User: I have a target and a starting antibody Fv. What is the target?
Target sequence: MHTESYVYLLTNKHNNVLYTGVTHDLIRRVYEHKNKLVAGFTQKYNVDRLVYFEVCSGIVMAIEREKQVKGWS
Starting design, VH and VL: VH: EVQLLESGGGLVQPGGSLRLSCAASGFTIDDHGMAWVRQAPGKGLEWVSLLYVSLGFTYYADSVKGRFTISRDNSKNTLFLQMNRLRVEDTAVYFCVRQRKSSSFGIDLWGRGTLVTVSS VL: DIQMTQSPSTLSASVGDRVTMTCRASQTVYKLLAWYQQKPGKAPKLLIYQASSLQSGIPSRFSGSGSGTEFTLTISSLQPDDVATYYCQQLIGGKTFGLGTKVEIK

This is the structural model for those sequences.
Amino acid sequence: MHTESYVYLLTNKHNNVLYTGVTHDLIRRVYEHKNKLVAGFTQKYNVDRLVYFEVCSGIVMAIEREKQVKGWS
Amino acid sequence: EVQLLESGGGLVQPGGSLRLSCAASGFTIDDHGMAWVRQAPGKGLEWVSLLYVSLGFTYYADSVKGRFTISRDNSKNTLFLQMNRLRVEDTAVYFCVRQRKSSSFGIDLWGRGTLVTVSS
Amino acid sequence: DIQMTQSPSTLSASVGDRVTMTCRASQTVYKLLAWYQQKPGKAPKLLIYQASSLQSGIPSRFSGSGSGTEFTLTISSLQPDDVATYYCQQLIGGKTFGLGTKVEIK
């Protein structure tokens, strides 16, 4: 059982595209993005460079934080 | 008392090596991002390296990549910076710093710094 | 890498004045920006994180604003204790700092 969740930000090599995601396992999720194992936006646009993350206490808080962070862009 | 105490600075010749230590007390480094920031005499701040201790992610500034290694000993609650192939431009006060517990968002605790002088 | 430009380099003002300094990023850093205060011979101290959130223990006369590429630190009523150099730091890429704004009393 995971007690912590992560909100994370990925960008491309030029820092001009930003992806926000949520996960219970940041190490595994970053590996998946870098190896294009996650279908969708990040695979299509080569967005795989981790630039920032936050630890949240549980998935509900992480989803709420993700919404706030997406509003930054 | 929550504090960070750096040690291991000193005078070293170009091309030499030095190992900095940072002892943490009053909190566990496991729960944080721990970093090194340096300040050359009379100059501004320069981020050097970061370790997210429990996650194992490490990051280095381009200016030190390949020469410096950040590490830790959790049993001693201590952060390290191994500095190899030192250059004159590495001369600075080196601060051990703690990032906020829940994110890499800002540095909320600074040590006093330890001076590294690289000179012939 | 993302360059941070702070202005002015030096700012001189009287006690009680409203003081404003800026930090500009070469590309968007969203709200991933922090402000620090450093007094001579001392380590820096965190003032503002996430562009506008006041760190615990910091006087309410300090405030931050902005997002994207332009950010402002404001001291609503300058006090003698506020004489220091102020640095911004972006947190998206290389975690770079600006070169600082030195604040002095006239």

Reply: It is a putative bacterial endonuclease containing a URI domain, a fold known from DNA-cutting enzymes; the sequence may be one domain of it. Every structure and every change in binding discussed here is computed, not measured. Residues are numbered sequentially along each chain.

User: Where does the antibody sit?

Reply: In the model, it covers a largely greasy strand of the target, R49 to V55, plus the nearby H14–L18 loop, R65 and the W72–S73 end. VH lies along the strand: Y52 and L55 rest against target F53, F57 against L50, and the CDR-H3 backbone pairs with V55 and F53. VL covers the rest: Y30, K31, L32 and Q50 gather around target W72, Q50 also hydrogen-bonds R65, Q27 bonds the H14–N15 backbone, and I92 touches V51.

User: Round one changes two CDR-H3 residues. Statement: VH S102D/S104T would impair recognition of the target. True?

Reply: Not true; predicted recognition stays steady, and the baseline is unchanged. S102 pairs backbone to backbone with target V55, and S104 does the same with F53 while resting on Y52. In the variant, D102 sits against F53 and V55, while T104 has only slight contact with Y52 and F53. Those pairings disappear, as does S103's contact with E54. The new side-chain contacts at 102 may offset the loss.

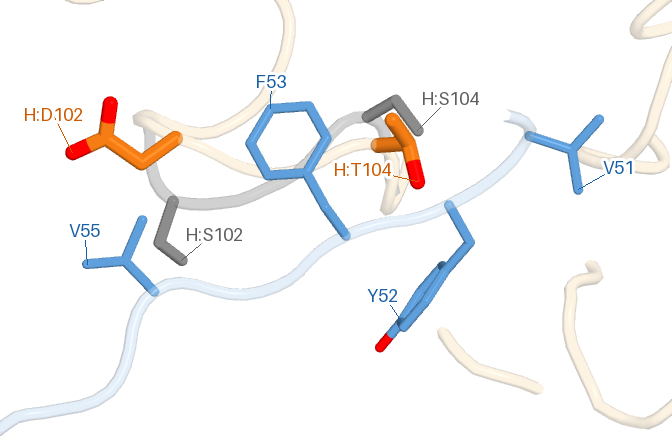
VH S102D/S104T beside target V51, Y52, F53 and V55, with the old side chains gray, the new ones orange and the target blue; the old binder is laid onto the new pose. Throughout, dashed lines are the polar contacts of just the one model drawn; the discussion ignores those that don't recur across predictions.

User: Next, in CDR-H2, can VH Y52R be regarded as beneficial for engagement of the target?

Reply: No, it is predicted to be inconsequential, so the baseline stands. Y52 lies against target F53, and R52 does too. L55 also reaches L26, and S103's side chain gains a hydrogen bond to the F53 backbone, yet the prediction hardly moves. Arginine's long side chain can probably cover an aromatic ring about as well as tyrosine does.

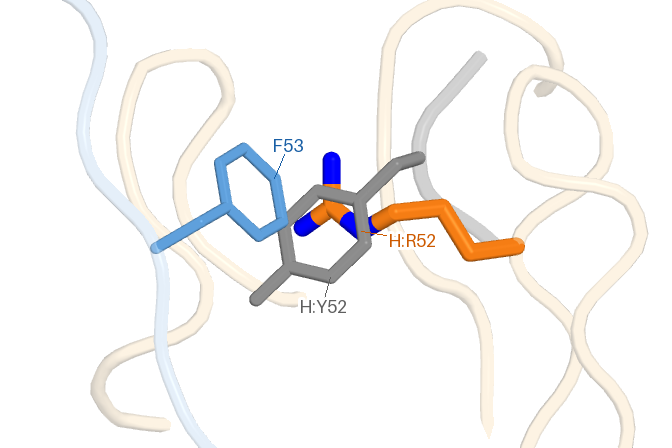
VH Y52R beside target F53.

User: Now CDR-L3. Does VL I92K disrupt the binder's association with the target?

Reply: Yes, association is predicted to be disrupted, and the substitution is dropped. I92 makes a greasy contact with target V51. With K92, the model no longer settles on a dependable arrangement, so there are no new contacts to read. A likely reason is that a charged lysine is a poor partner for valine.

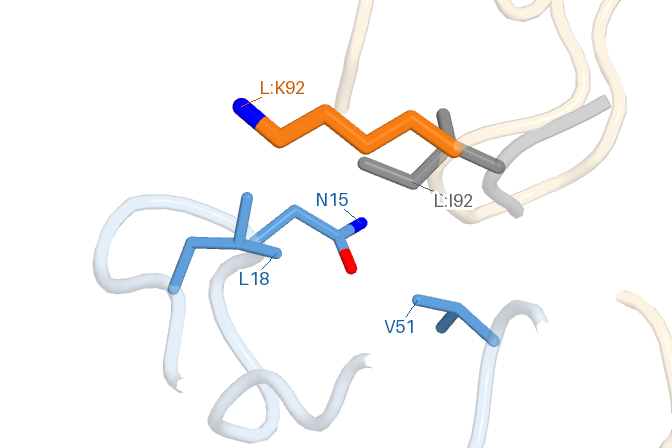
VL I92K beside target N15, L18 and V51.

User: Kindly let me know what you would expect VH Y52N with VL Q50M/K95L to do to the strength of binding, if anything.

Reply: Probably weaken it, so the baseline remains. VH Y52 covers target F53, VL Q50 hydrogen-bonds R65 and lies on W72, and VL K95 only grazes V51. The variant's placement is too uncertain to show what replaces these contacts. Methionine cannot hydrogen-bond R65 as glutamine does, which may contribute, but the three substitutions come together and none can be singled out.

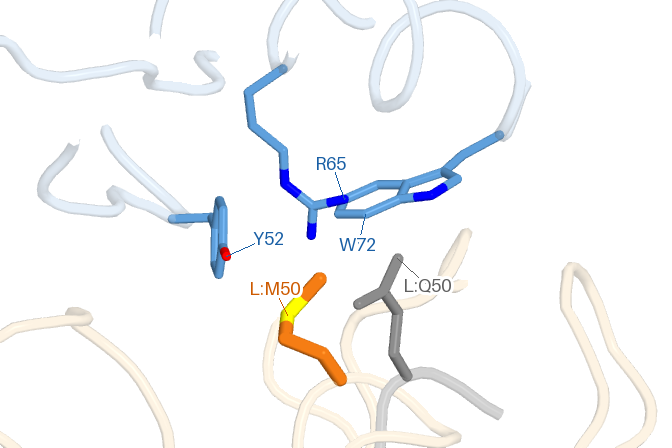
VL Q50M beside target Y52, R65 and W72.

User: Statement: VH Y52N with VL L32F/L91F would impair recognition of the target. True?

Reply: True, recognition is predicted to be impaired, and the baseline holds. VL L32 nestles against target Y52 and W72, L91 has marginal contact with V51, and VH Y52 covers F53. Again the model gives no reliable placement for the variant. Two bulkier phenylalanines may crowd the VL side, though the N52 change could matter as much.

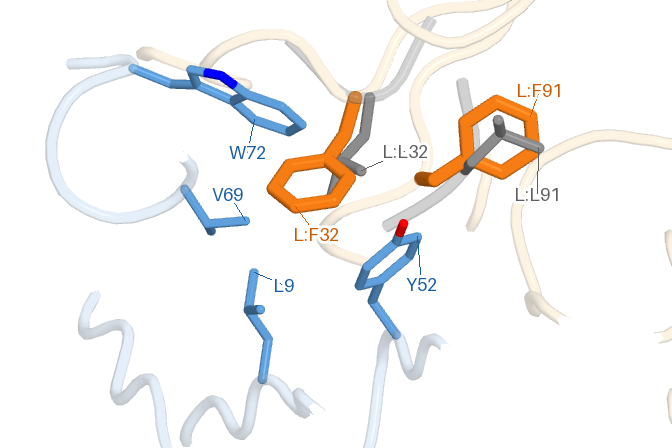
VL L32F/L91F beside target L9, Y52, V69 and W72.

User: Can VH S104W/F105I with VL Q50W be regarded as beneficial for engagement of the target?

Reply: No, it is predicted to be strongly detrimental, and nothing is carried forward. S104 contributes its backbone pairing with target F53 and a contact with Y52, F105 also rests on Y52, and Q50 bonds R65 and covers W72. No trustworthy pose emerges for the variant. Adding two large tryptophans at once may be more than this arrangement can absorb, but the round cannot say which substitution does the harm.

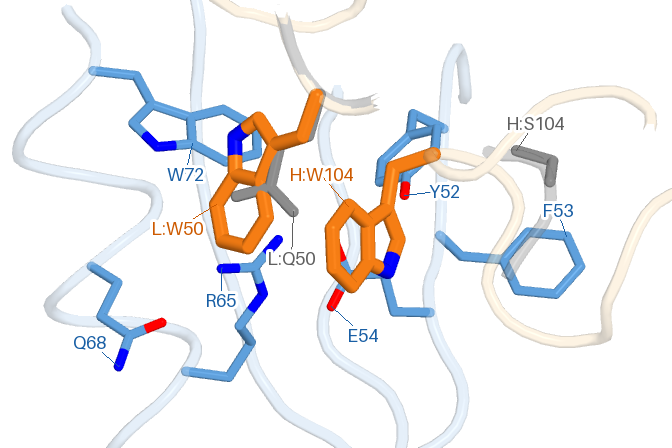
VH S104W and VL Q50W beside target Y52, F53, E54, R65, Q68 and W72, with the variant laid onto the earlier design's pose.

User: Does VH F105L with VL Y30W/L91H disrupt the binder's association with the target?

Reply: No, association is predicted to be promoted, and all three substitutions join the baseline. L105 keeps F105's contact with target Y52, and H91 still only brushes V51. Y30 touches L18, W72 and S73; W30 touches those and adds L9 and V69. Q50 also gains a hydrogen bond to E54, and I92 a contact with N15. Tryptophan's larger aromatic surface plausibly helps, but the three substitutions are not separated.

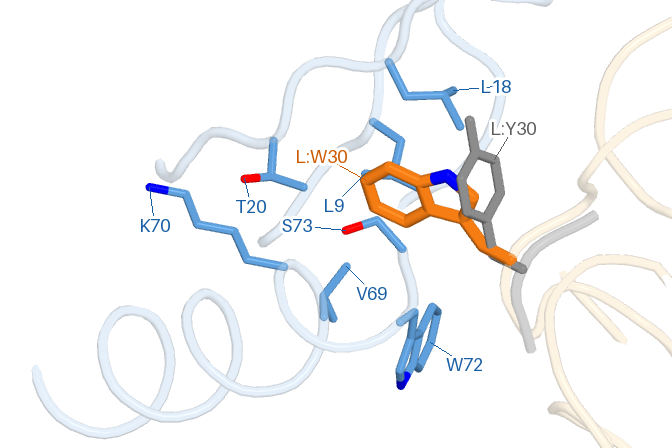
VL Y30W beside target L9, L18, T20, V69, K70, W72 and S73.

User: From that new baseline, kindly let me know what you would expect VH S102T to do to the strength of binding, if anything.

Reply: Probably nothing, so S102 stays. Both S102 and T102 make the same backbone-to-backbone hydrogen bond with target V55. As that bond doesn't use the side chain, one extra methyl group probably matters little.

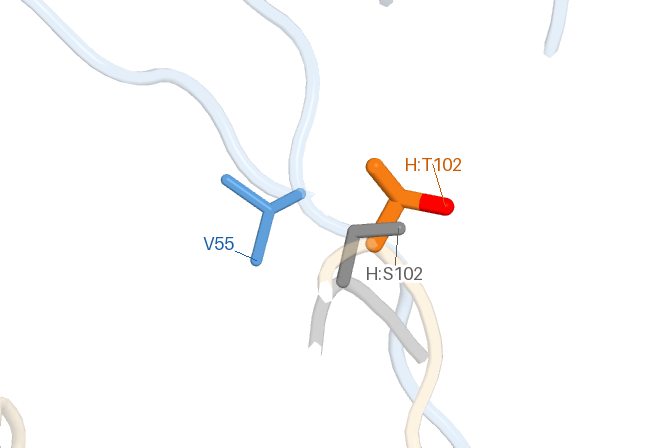
VH S102T beside target V55.

User: Statement: VL L32W, in CDR-L1, would impair recognition of the target. True?

Reply: True, recognition is predicted to be badly impaired, and the baseline keeps L32. That leucine now sits among target L9, Y52 and W72. With W32, the model loses any dependable placement. Tryptophan is much larger than leucine, so it probably doesn't fit the space. As this is a single substitution, the predicted loss belongs to it alone.

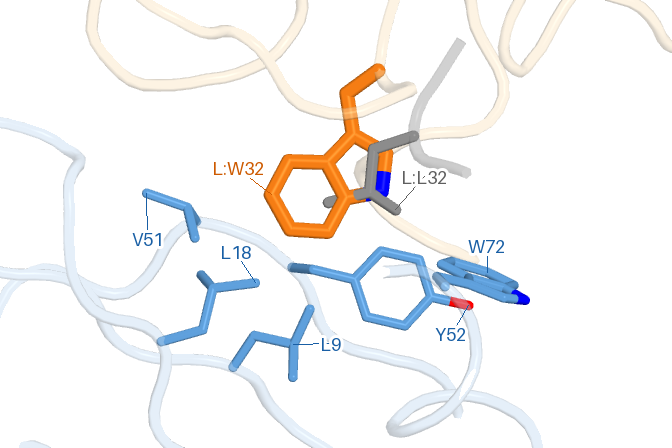
VL L32W beside target L9, L18, V51, Y52 and W72.

User: Can VL K31F/G93T be regarded as beneficial for engagement of the target?

Reply: No, it is predicted to be detrimental, and neither substitution is kept. K31 lies along target W72; F31 does too and adds L9. G93 has faint contact with N15 and R49, and T93 keeps only R49. Meanwhile, CDR-H3 shifts: S102 and S104 lose their hydrogen bonds to V55 and F53, and S103 bonds F53 instead. The extra contact at 31 evidently doesn't compensate, and the contacts don't show which substitution is responsible.

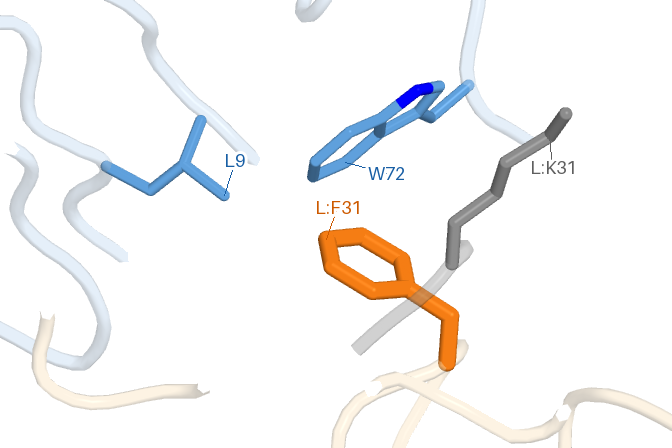
VL K31F beside target L9 and W72.

User: Does VH S104D disrupt the binder's association with the target?

Reply: Yes, association is predicted to be disrupted, so S104 remains. In the current baseline, S104 bonds the backbone of target F53 through both its own backbone and its side chain. D104 loses both bonds and only skims V51 and Y52. S102's bond to V55, Q27's to N15 and W30's contact with W72 go as well. A negative charge probably sits poorly beside this mostly greasy strand.

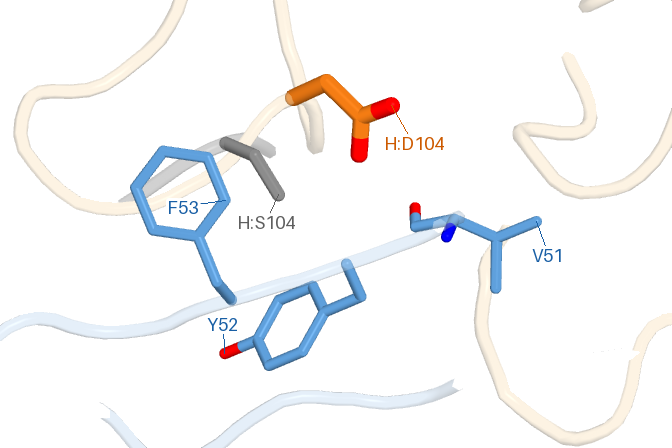
VH S104D beside target V51, Y52 and F53.

User: Kindly let me know what you would expect VH Y52L/S102P with VL H91S to do to the strength of binding, if anything.

Reply: Probably weaken it, and the baseline is untouched. The contacts at the changed positions look preserved: L52 still covers target F53, P102 still pairs with V55, and S91 grazes V51 as H91 did. What disappears is Q50's hydrogen bonding to Y52 and E54, on the VL side. That loss may account for the result, but it can't be traced to any one of the three.

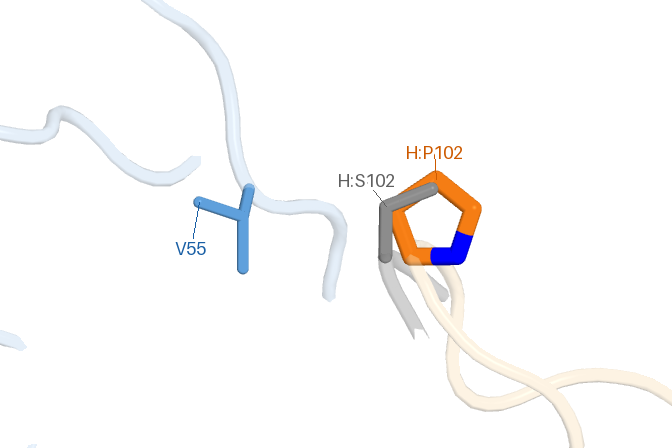
VH S102P beside target V55.

User: Statement: VL L32Y/Q50R would impair recognition of the target. True?

Reply: True, recognition is predicted to be impaired, and both original residues stay. Y32 keeps L32's contacts with target L9, Y52 and W72. Q50, however, hydrogen-bonds Y52, E54 and R65, whereas R50 still covers W72 but places its positive charge near that of R65. Repulsion between like charges is a plausible cause, though Y32 isn't cleared. W30 also loses W72.

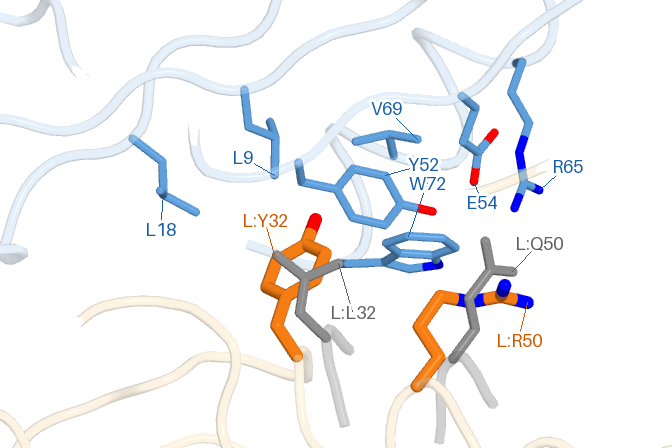
VL L32Y/Q50R beside target L9, L18, Y52, E54, R65, V69 and W72.

User: Can VH S104A with VL K31P be regarded as beneficial for engagement of the target?

Reply: No, it is predicted to be detrimental, so the baseline carries on unchanged. A104 rests on target Y52 but lacks S104's hydrogen bonds to F53, and S102's pairing with V55 goes too. P31 still touches W72, as K31 does, while W30 loses L18 and S73. Alanine's side chain cannot hydrogen-bond, which may be part of the cause, but the pair is not separated.

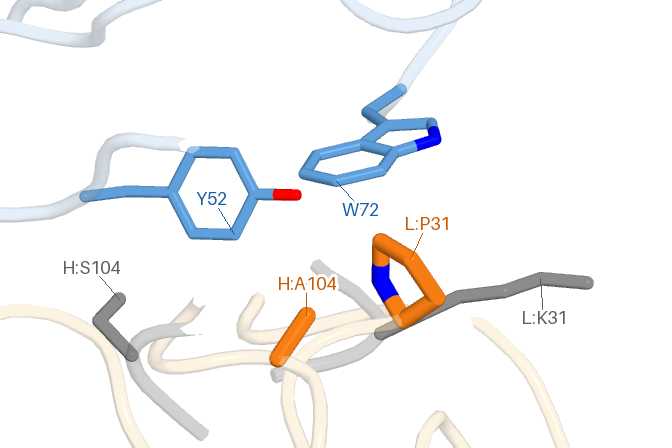
VH S104A and VL K31P beside target Y52 and W72, with the old binder laid onto the new pose.

User: Does VH F57L/S104W disrupt the binder's association with the target?

Reply: No, association is predicted to be promoted, and both substitutions enter the baseline. F57 covers target L26, I27, V30 and L50, while L57 merely grazes L50. In exchange, W104 spreads over L50, V51, Y52 and F53 and keeps the backbone pairing with F53. L55 picks up L26, and H91's side chain bonds the V51 backbone. Tryptophan's broad, greasy surface probably suits this strand. The same W104 appears in the strongly unfavorable trio with I105 and VL W50, so its surroundings seem to matter.

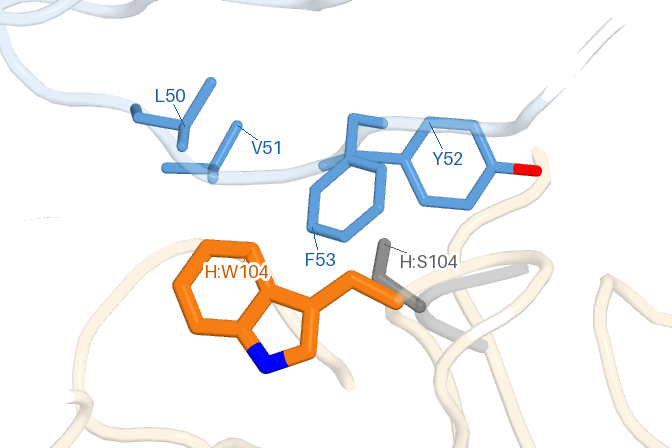
VH S104W beside target L50, V51, Y52 and F53.

User: Finally, kindly let me know what you would expect VL K95Y, in CDR-L3, to do to the strength of binding, if anything.

Reply: Probably strengthen it, and Y95 is carried forward. Neither K95 nor Y95 has a steady contact with the target, so any benefit must be indirect. Nearby I92 does gain contacts with target T11 and V51. Tyrosine may help support the loop that holds I92, but the contacts don't establish this.

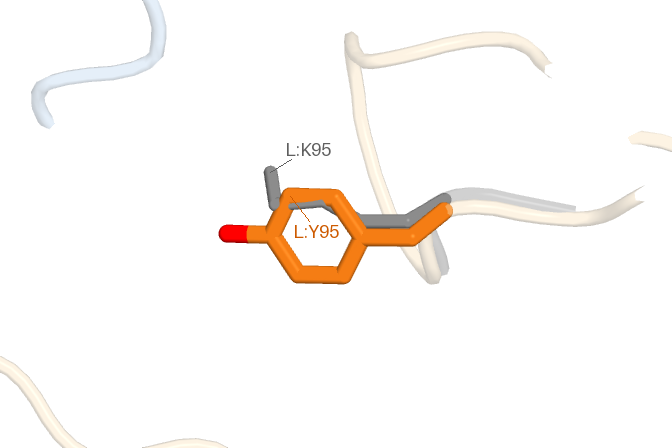
VL K95Y, with no target residue close enough to be drawn.

User: So which design is the overall best?

Reply: The last one, combining VH F57L/S104W/F105L with VL Y30W/L91H/K95Y. Its predicted binding is far better than the starting design's, and its modelled interface is confident. Whether it really binds is unknown.
Final design, VH and VL: VH: EVQLLESGGGLVQPGGSLRLSCAASGFTIDDHGMAWVRQAPGKGLEWVSLLYVSLGLTYYADSVKGRFTISRDNSKNTLFLQMNRLRVEDTAVYFCVRQRKSSWLGIDLWGRGTLVTVSS VL: DIQMTQSPSTLSASVGDRVTMTCRASQTVWKLLAWYQQKPGKAPKLLIYQASSLQSGIPSRFSGSGSGTEFTLTISSLQPDDVATYYCQQHIGGYTFGLGTKVEIK

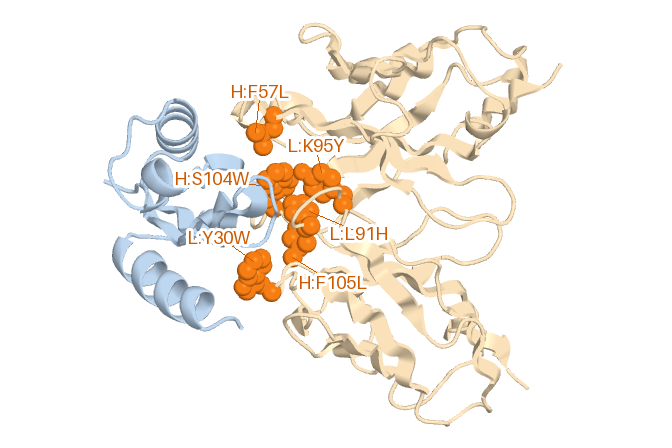
The whole final complex, with the target pale blue, the binder pale orange and the side chains that differ from the start shown as orange spheres.

User: What does this target want from a binder?

Reply: The predictions favor a broad, greasy VH surface along target L50–F53, anchored by backbone pairing. W104 supplies both in the final model, though its success comes alongside L57. Aspartate at 104 is predicted to hurt on its own, and alanine does so in a pair. At 102, the backbone bond to V55 matters more than the side chain, since threonine changes little. At 52, a side chain that covers F53 seems useful: arginine matches tyrosine, while asparagine appears only in losing groups.

On VL, the predictions favor leucine at 32, among L9, Y52 and W72. Tryptophan there is strongly unfavorable alone, and phenylalanine and tyrosine appear only in losing combinations. Position 50 seems to want a neutral side chain that hydrogen-bonds: glutamine reaches Y52, E54 and R65, while methionine, tryptophan and arginine all sit in losing groups. Position 92 wants a greasy residue facing V51, not lysine. W30 looks helpful near L18 and W72, but it arrives with two other substitutions. K31 is best left alone on present evidence, which comes only from pairs.

Y95 shows that a residue without steady target contact can still improve the prediction. Above all, avoid putting charge against the greasy strand, positive charge beside R65, or extra bulk at VL 32.